Designing a minibinder against Immunity protein 50

The target is Immunity protein 50 from Selenomonas ruminantium.

Target sequence: MKKDIRREYNWYNYCHKNIFIENLYGHDIPALDDVDIEYMDIKLSPNKEMVSSVQFVIRLRALPDNMPAKWRISNVNCLKIKLDVIEVDCVNIKSAATGRSAIDVYTDENNIVLRVSGAITGIIKCPLEYKQTLEDGTQLVDDKCFAITEIKGIHED

Starting binder sequence: MKKLIKLYKKIVEKYKKKGYDPEDVSVAFAPPGSGPEDAPVAFEFDPDDPDDPDIFINPNFDPDDEDFEPKIYVYLRRRR

Modelled complex:
């Protein structure tokens, strides 16, 4: 039997806050191969006064078995996830159709590449690592330019 | 688990005084000798219920272990 390569080729491996999704799903973290991209927010700063970024707001229909109790009470039926890509050095995006999309994440030299296919198509690139200076004595986790910035159980009609 | 909730709230308040919104601060707690990738419990702010955070617990973790002396890992969301 073929192993599910998408689960071993974990999109979250290159992702800040990946332990949150791992605790939520355990071994069954879904691939981003059939997701609803609710929207993309693209901010480009050509004069470099701000950080160029892309945010995906996506919905996953695969629910974790071990969700927070608050979500069970609220009759959650899907997950809303925000993914941020910062210090973006390449954005090539086309909105070609309606429907679902896939996001394939891999490395290329010292970059992270997000390849989007389906209703939205294109490529987004950023550096693999983001340098961050610690502000106090608490151990700060090293940031990646690719990050999970929200995980929330929601109910959709 | 009350000990960890109190510690989480102290950390959020510390960063709030530094100008971070609570929504921008996440905390993971790991055993001594472990990195953040092995943290069995993680806390996220819930803007709909500010006093009751979302808590993501590995199934193998005993939240009532009074001998758990955590290493603290703070995740700060970048402002755009």
């Amino acid at each position: 039997m073929k192993k599910d390569i998408r689960r071993e080729y974990n999109w979250y491996n290159y992702c800040h806050k990946n332990i949150f999704i791992e605790n939520l799903y355990g071994h069954d973290i879904p691939a981003l191969d059939d997701v609803d991209i609710e929207y993309m927010d693209i901010k480009l700063s050509p004069n470099k006064e701000m950080v160029s970024s892309v945010q995906f707001v996506i919905r996953l229909r695969a629910l974790p078995d071990n969700m927070p109790a608050k979500w069970r009470i609220s009759n959650v039926n899907c997950l809303k996830i925000k993914l941020d890509v910062i210090e973006v050095d390449c954005v090539n995006i086309k909105s070609a159709a309606t429907g679902r999309s896939a996001i394939d994440v891999y490395t290329d030299e010292n970059n992270i590449v997000l390849r989007v296919s389906g209703a939205i198509t294109g490529i987004i690139k950023c550096p693999l690592e983001y340098k961050q200076t610690l502000e106090d004595g608490t151990q700060l986790v090293d940031d990646k330019c690719f990050a999970i910035t929200e995980i929330k159980g929601i109910h959709e009609d | 688990m009350k000990k960890l909730i109190k510690l989480y709230k102290k950390i959020v308040e510390k960063y709030k005084k530094k100008g971070y919104d609570p929504e921008d601060v996440s905390v993971a707690f790991a055993p001594p000798g472990s990195g953040p990738e092995d943290a069995p419990v993680a806390f996220e702010f819930d803007p709909d219920d500010p006093d009751d955070p979302d808590i993501f617990i590995n199934p193998n973790f005993d939240p009532d272990d009074e001998d758990f002396e955590p290493k603290i890992y703070v995740y700060l969301r970048r402002r755009r």

All structures and effects on binding described here come from computational prediction, not laboratory measurement.

1. Q: Is F43N predicted to hurt or help the binder's hold on the target? A: It hurts. In the starting design, F43 sits on the binder's second strand and only grazes target F20, yet the asparagine mutant cannot be placed reliably on the target. So slight a contact does not explain the loss; the aromatic ring may instead support the binder's own fold. The starting design remains the running best.

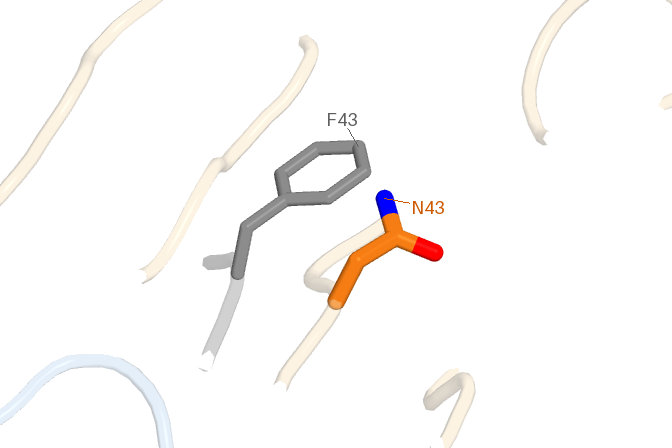
Close-up of F43N, with no target residue near enough to draw; close-ups show the old side chain in gray, the new one in orange and target residues in blue. Dashes in these pictures mark polar contacts in a single prediction; some don't hold up in repeat predictions, and the text doesn't count them.

2. Q: Does P53D make this a better binder in the prediction? A: No, a far worse one. Binder P53 lies in a loop at the edge of contact with target K70. An aspartate might seem a good partner for that lysine, but the mutant has no convincing bound position. Proline's rigid backbone may be what arranges its neighbours, binder D52 and D54, against target K70.

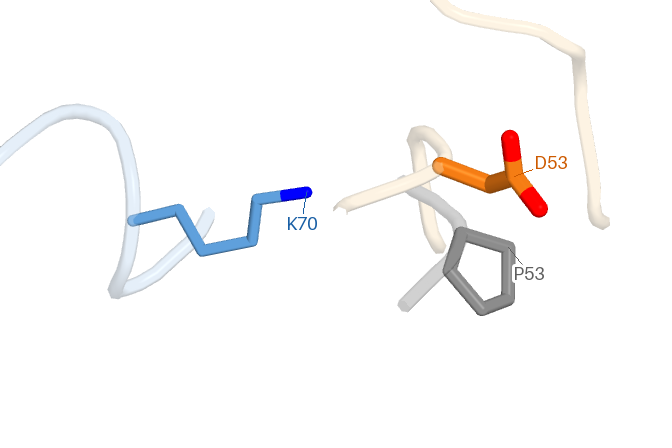
P53D beside target K70, with the mutant laid onto the earlier design's pose.

3. Q: How is K14L/V41T/A42W/N58L expected to fare against the target compared with the running best? A: It fares far worse. Binder A42, on the second strand, rests against target F20. The other contacts are faint: binder K14, in the helix, with target T138, and binder V41 and N58 with target N23. No dependable complex emerges for the mutant. Tryptophan may be too bulky for the alanine's place, but its effect cannot be separated from the others.

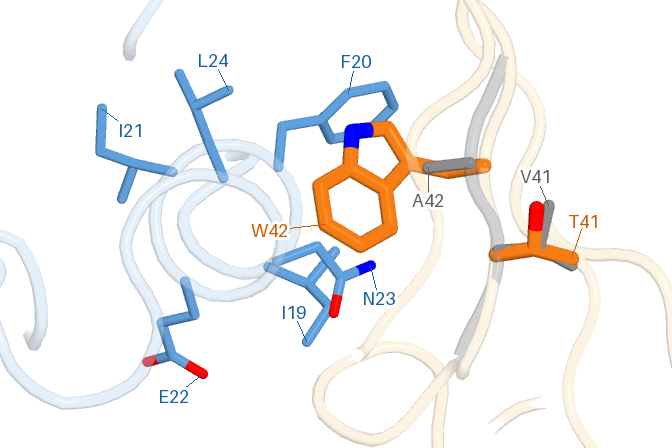
A42W and V41T laid onto the earlier design's pose, with target residues I19 through L24.

4. Q: In what direction, if any, would D54I move predicted binding? A: Sharply downward. D54, on the binder's third strand, forms salt bridges with target K70 and K152. Isoleucine has no charge to offer these lysines, and the mutant's placement becomes uncertain. This suggests that pairing an acid with this positive patch matters a great deal.

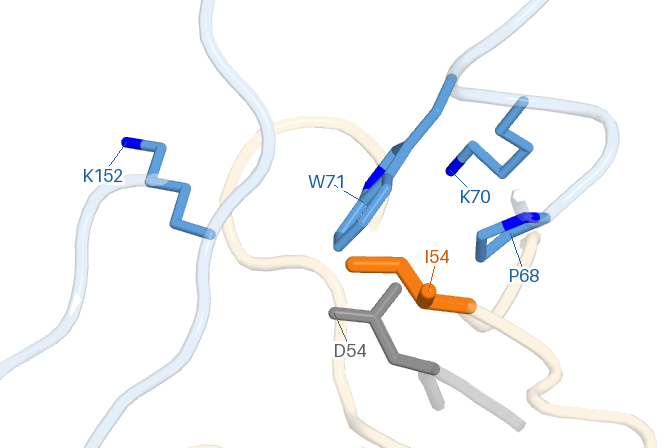
D54I with target P68, K70, W71 and K152.

5. Q: Can Y73F be regarded as beneficial for modelled engagement of the target? A: No, it is essentially inconsequential. Y73, on the binder's fourth strand, lies against target Q139 and V141, while phenylalanine keeps only the V141 contact. The ring appears sufficient without the hydroxyl. The starting design is still the running best.

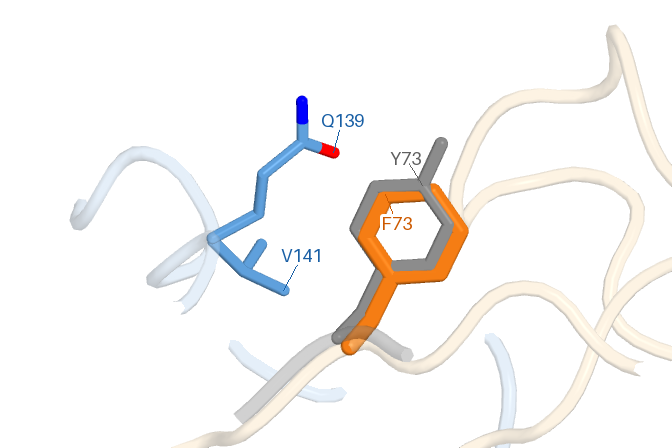
Y73F with target Q139 and V141.

6. Q: Does E44Q hurt or help computed binding? A: It helps. E44, on the binder's second strand, forms a salt bridge with target K17. Glutamine gives that up, but lies against target F20 and E150 and hydrogen-bonds to the backbone of target I151. A neutral amide plausibly sits more comfortably than an acid beside E150. Elsewhere, binder R77 gains contact with target I86 and hydrogen bonds to the backbone of target D84 and K144. E44Q is carried forward.

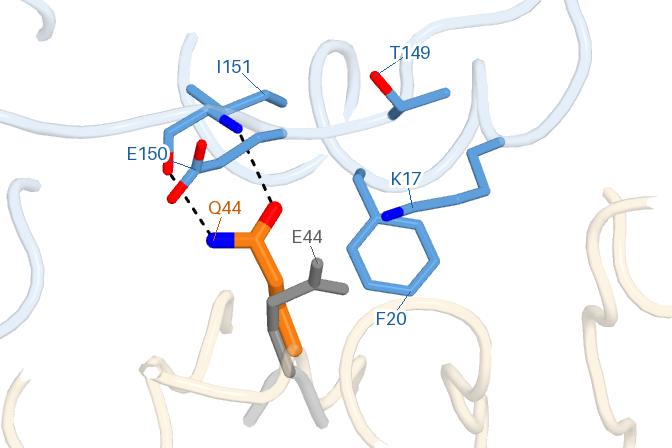
E44Q with target K17, F20, T149, E150 and I151.

7. Q: Is V27L/D52E/F56Y/V74F predicted to make a better binder? A: No, a much worse one. In the running best, binder F56 on the third strand nestles among target F20, L24, W71 and I151. Binder V74 on the fourth strand touches target T138 and L140 and pairs its backbone with target Q139 and V141. Binder D52 contacts target K70, and binder V27 brushes target F20. The mutant finds no reliable fit. A hydroxyl in the hydrophobic cluster or crowding at position 74 could be responsible, though neither is tested alone.

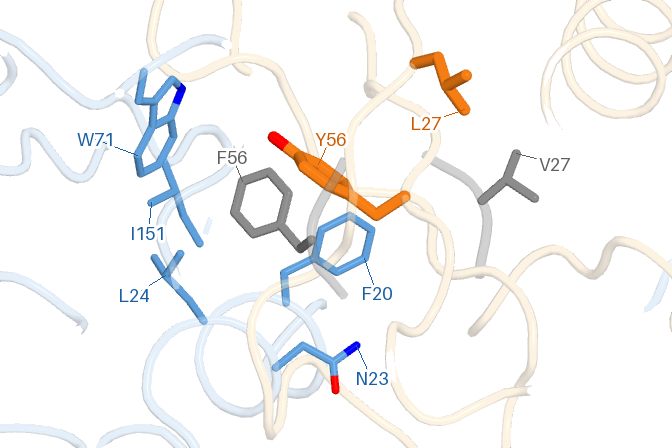
F56Y and V27L laid onto the earlier design's pose, with target F20, N23, L24, W71 and I151.

8. Q: How does R80H fare in the prediction compared with the running best? A: It fares about equally. The binder's last residue, R80, only skims target V51 and Y130. Histidine settles against target V51 and I86, and binder D54 gains contact with target W71. The added contacts bring no clear benefit, so R80 stays.

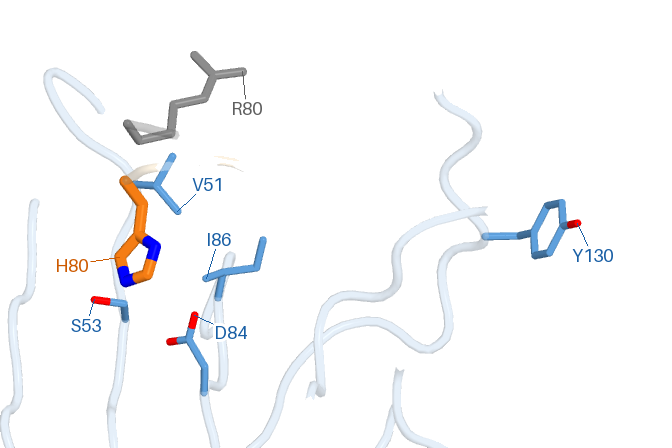
R80H with target V51, S53, D84, I86 and Y130.

9. Q: Which way, if at all, would Y15F/D21K move modelled binding? A: Upward. Y15, in the binder's helix, hydrogen-bonds to target T138; phenylalanine instead leans on target L134 and T138. Binder loop position 21 has no lasting target contact before or after. Elsewhere, binder Q44 gains a hydrogen bond to target K17, and binder D46 and D54 press against target K70 and W71 respectively, while binder R77 loses its links to target D84 and I86. Nonpolar packing by F15 is a plausible cause, but the charge reversal may also contribute. Both mutations join the running best.

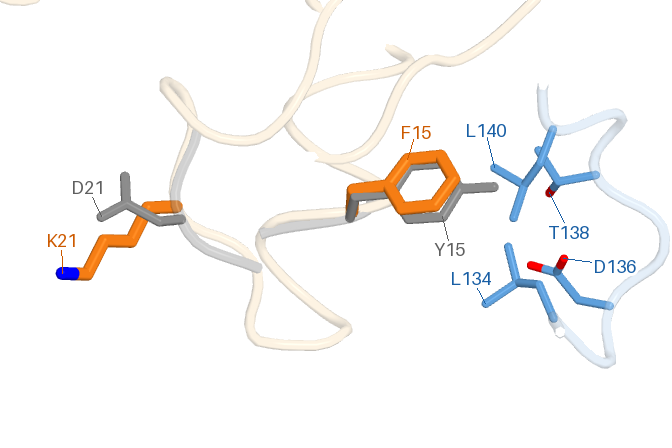
Y15F and D21K with target L134, D136, T138 and L140.

10. Q: Can A42L/Q44N/D52N/K71D be expected to benefit engagement of the target? A: Yes, greatly. On the binder's second strand, A42 reaches only target F20, whereas leucine spans target I19, F20 and N23, plausibly covering this largely hydrophobic helix surface better. Binder N44 rests on target F20, giving up glutamine's hydrogen bonds to target K17 and I151. Binder N52 keeps the backbone hydrogen bond to target K70, and binder D71 just reaches target Q139, where the lysine had no persistent contact. Salt bridges appear from binder D49 to target K70 and from binder D54 to target K152, although binder D48 loses its own to K152. No single mutation can take the credit, and all four are carried forward.

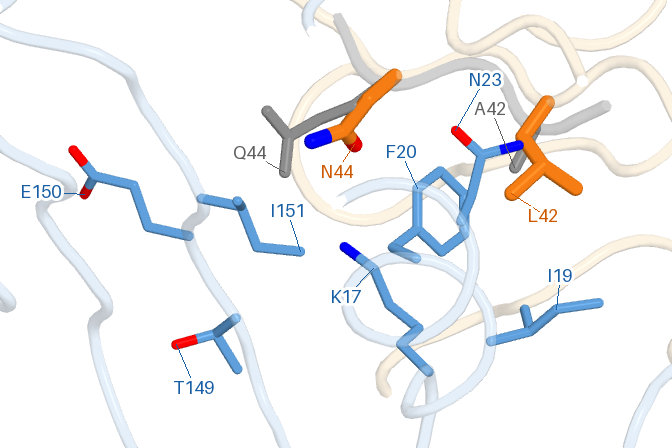
Q44N and A42L with target residues including K17, I19, F20, N23 and I151.

11. Q: Would L42I/N44E/N52D/I57E hurt or help predicted binding? A: It hurts badly. In the running best, binder L42 and N44 both lie on target F20, while binder N52 and I57 make backbone hydrogen bonds to target K70 and N66 respectively. The mutant has no trustworthy bound arrangement. Restoring E44, which did worse than glutamine earlier, may contribute, as may the other new acids or the altered branching at position 42.

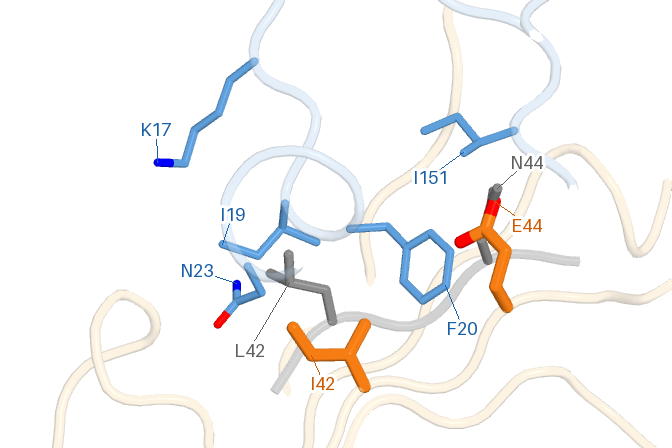
L42I and N44E with target K17, I19, F20, N23 and I151.

12. Q: Does I11V/N44Q make this a better binder, as modelled? A: No, a far worse one. I11, in the binder's helix, has no regular contact with the target, while binder N44 touches target F20. The mutant cannot be positioned with confidence. Glutamine improved on glutamate when position 42 was alanine, but it may fit less well than the shorter asparagine alongside L42. I11V could also loosen the binder's own packing.

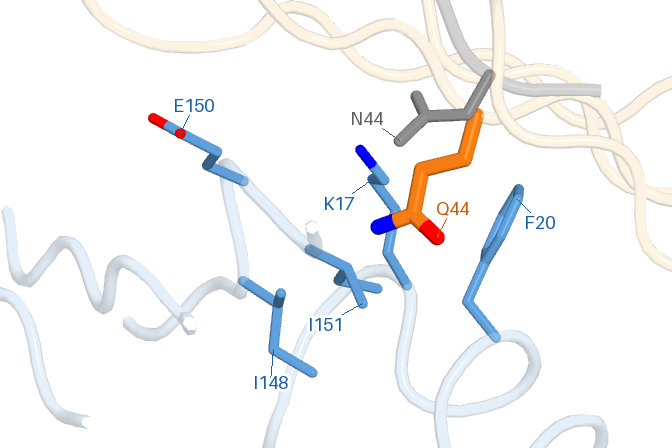
N44Q laid onto the earlier design's pose, with target K17, F20, I148, E150 and I151.

13. Q: How is F43D/D46S/Y75E/R79I predicted to fare compared with the running best? A: It fares much worse. Binder Y75, on the fourth strand, lies across target H16, K17, I19 and V141, and binder loop residue D46 forms salt bridges with target K70 and K152. Binder F43 and R79 have little or no target contact. No credible complex is obtained for the mutant. Replacing aromatic rings with acids and removing a partner for the lysines could each be costly, but their shares are unknown.

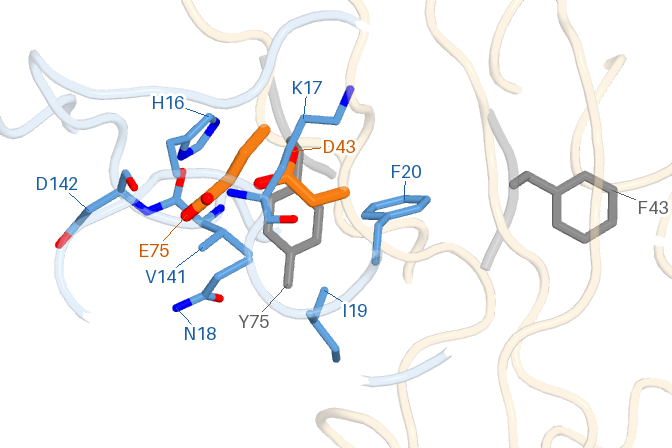
Y75E and F43D laid onto the earlier design's pose, with target H16 through F20, V141 and D142.

14. Q: In what direction, if any, would D48E/Y73M move computed binding? A: Steeply downward. Binder Y73 lies on target Q139 and V141, and binder loop residue D48 is just within reach of target K152; neither replacement keeps a steady contact. The binder shifts, and its helix residues K14, F15 and K18 lose contacts with target T138 and D136. Binder R77 gains a hydrogen bond to the backbone of target T149. Since phenylalanine was tolerated, position 73 may need an aromatic ring, though D48E could share the blame.

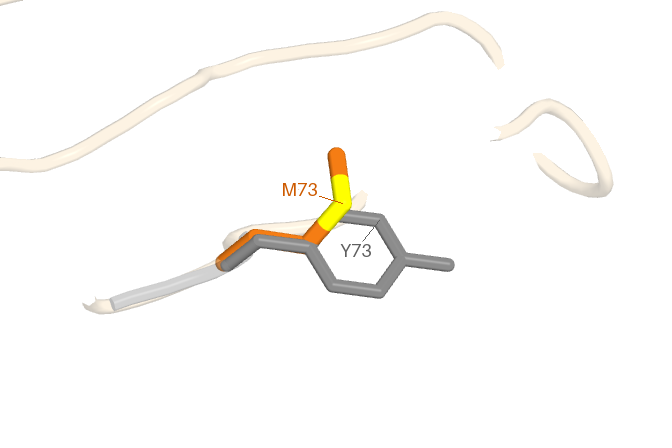
Y73M with the old binder laid onto the new pose and no target residue near enough to draw.

15. Q: Can N44Q/R79K be regarded as beneficial for predicted engagement? A: No, it is strongly detrimental. Binder Q44 hydrogen-bonds to the backbone of target I151 in place of asparagine's contact with target F20, and binder position 79 remains without a stable partner. The binder again shifts and loses helix contacts with target D136 and T138, despite new salt bridges from binder D48 and R77 to target K152 and E150 respectively. N44Q is shared with mutant 12, which points toward asparagine in this setting, although neither mutant isolates it.

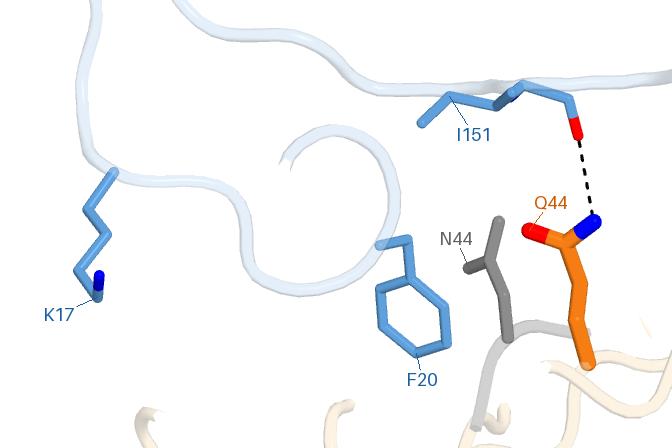
N44Q with target K17, F20 and I151.

16. Q: Is D49W/I57S/V74L/R79V expected to hurt or help binding? A: It hurts severely. The binder sits on the target in a different way. Its loop position 49 trades a salt bridge with target K70 for contact with target F20, and position 57 loses its backbone hydrogen bond to target N66. Binder V74 pairs its backbone with target Q139 and V141, whereas L74 pairs with target K17 and touches target H16. Binder position 79 stays unengaged. The new contacts probably reflect the rearrangement, which cannot be assigned to one mutation. The running best is unchanged.

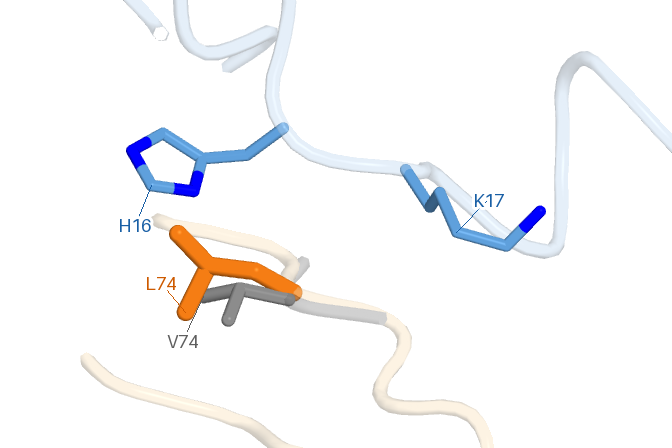
V74L with target H16 and K17, the old binder laid onto the new pose.

The best design overall is mutant 10, which differs from the start by Y15F/D21K/A42L/E44N/D52N/K71D. It is predicted to bind far better than the starting design, and its interface is modelled with confidence.

Final binder sequence: MKKLIKLYKKIVEKFKKKGYKPEDVSVAFAPPGSGPEDAPVLFNFDPDDPDNPDIFINPNFDPDDEDFEPDIYVYLRRRR

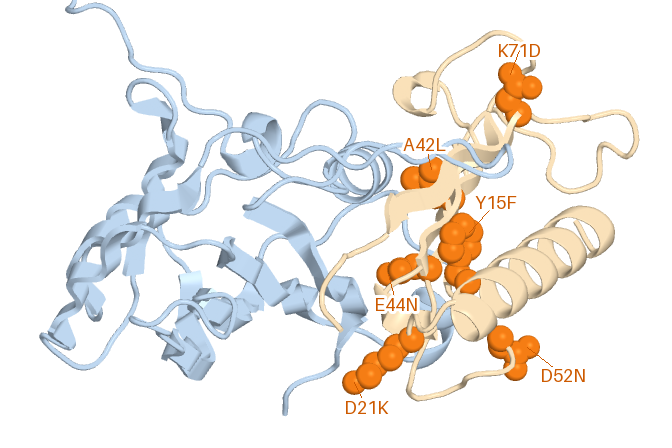
The whole final complex, with the target in pale blue, the binder in pale orange and side chains that differ from the start as orange spheres.

The predictions favor a binder that covers the hydrophobic surface around target F20. In the best design, binder L42 lies on target I19, F20 and N23, and binder F56 extends the coverage to target L24, P68 and W71. Binder position 44 does best with a neutral amide, apparently asparagine when L42 is present. Target K70 and K152 call for acidic partners, supplied by binder D46, D49 and D54, with the most direct evidence for D54.

Along target residues 136 to 141, the favored arrangement pairs the backbone of binder V74 with the target, flanked by aromatic rings at binder positions 73 and 75. The binder's helix adds F15 against target T138 and L140, and K14 and K18 against target D136. Binder R77 and R78 meet the acidic target residues D84, D143 and E87, though neither arginine is tested by mutation.

The predictions argue against replacing binder D54 with a nonpolar residue, and against treating binder F43 or P53 as expendable because they make so little target contact. With less certainty, since the mutations come in groups, they also disfavor tryptophan at binder position 42, tyrosine at 56, larger side chains at 74, and loss of the rings at 73 and 75.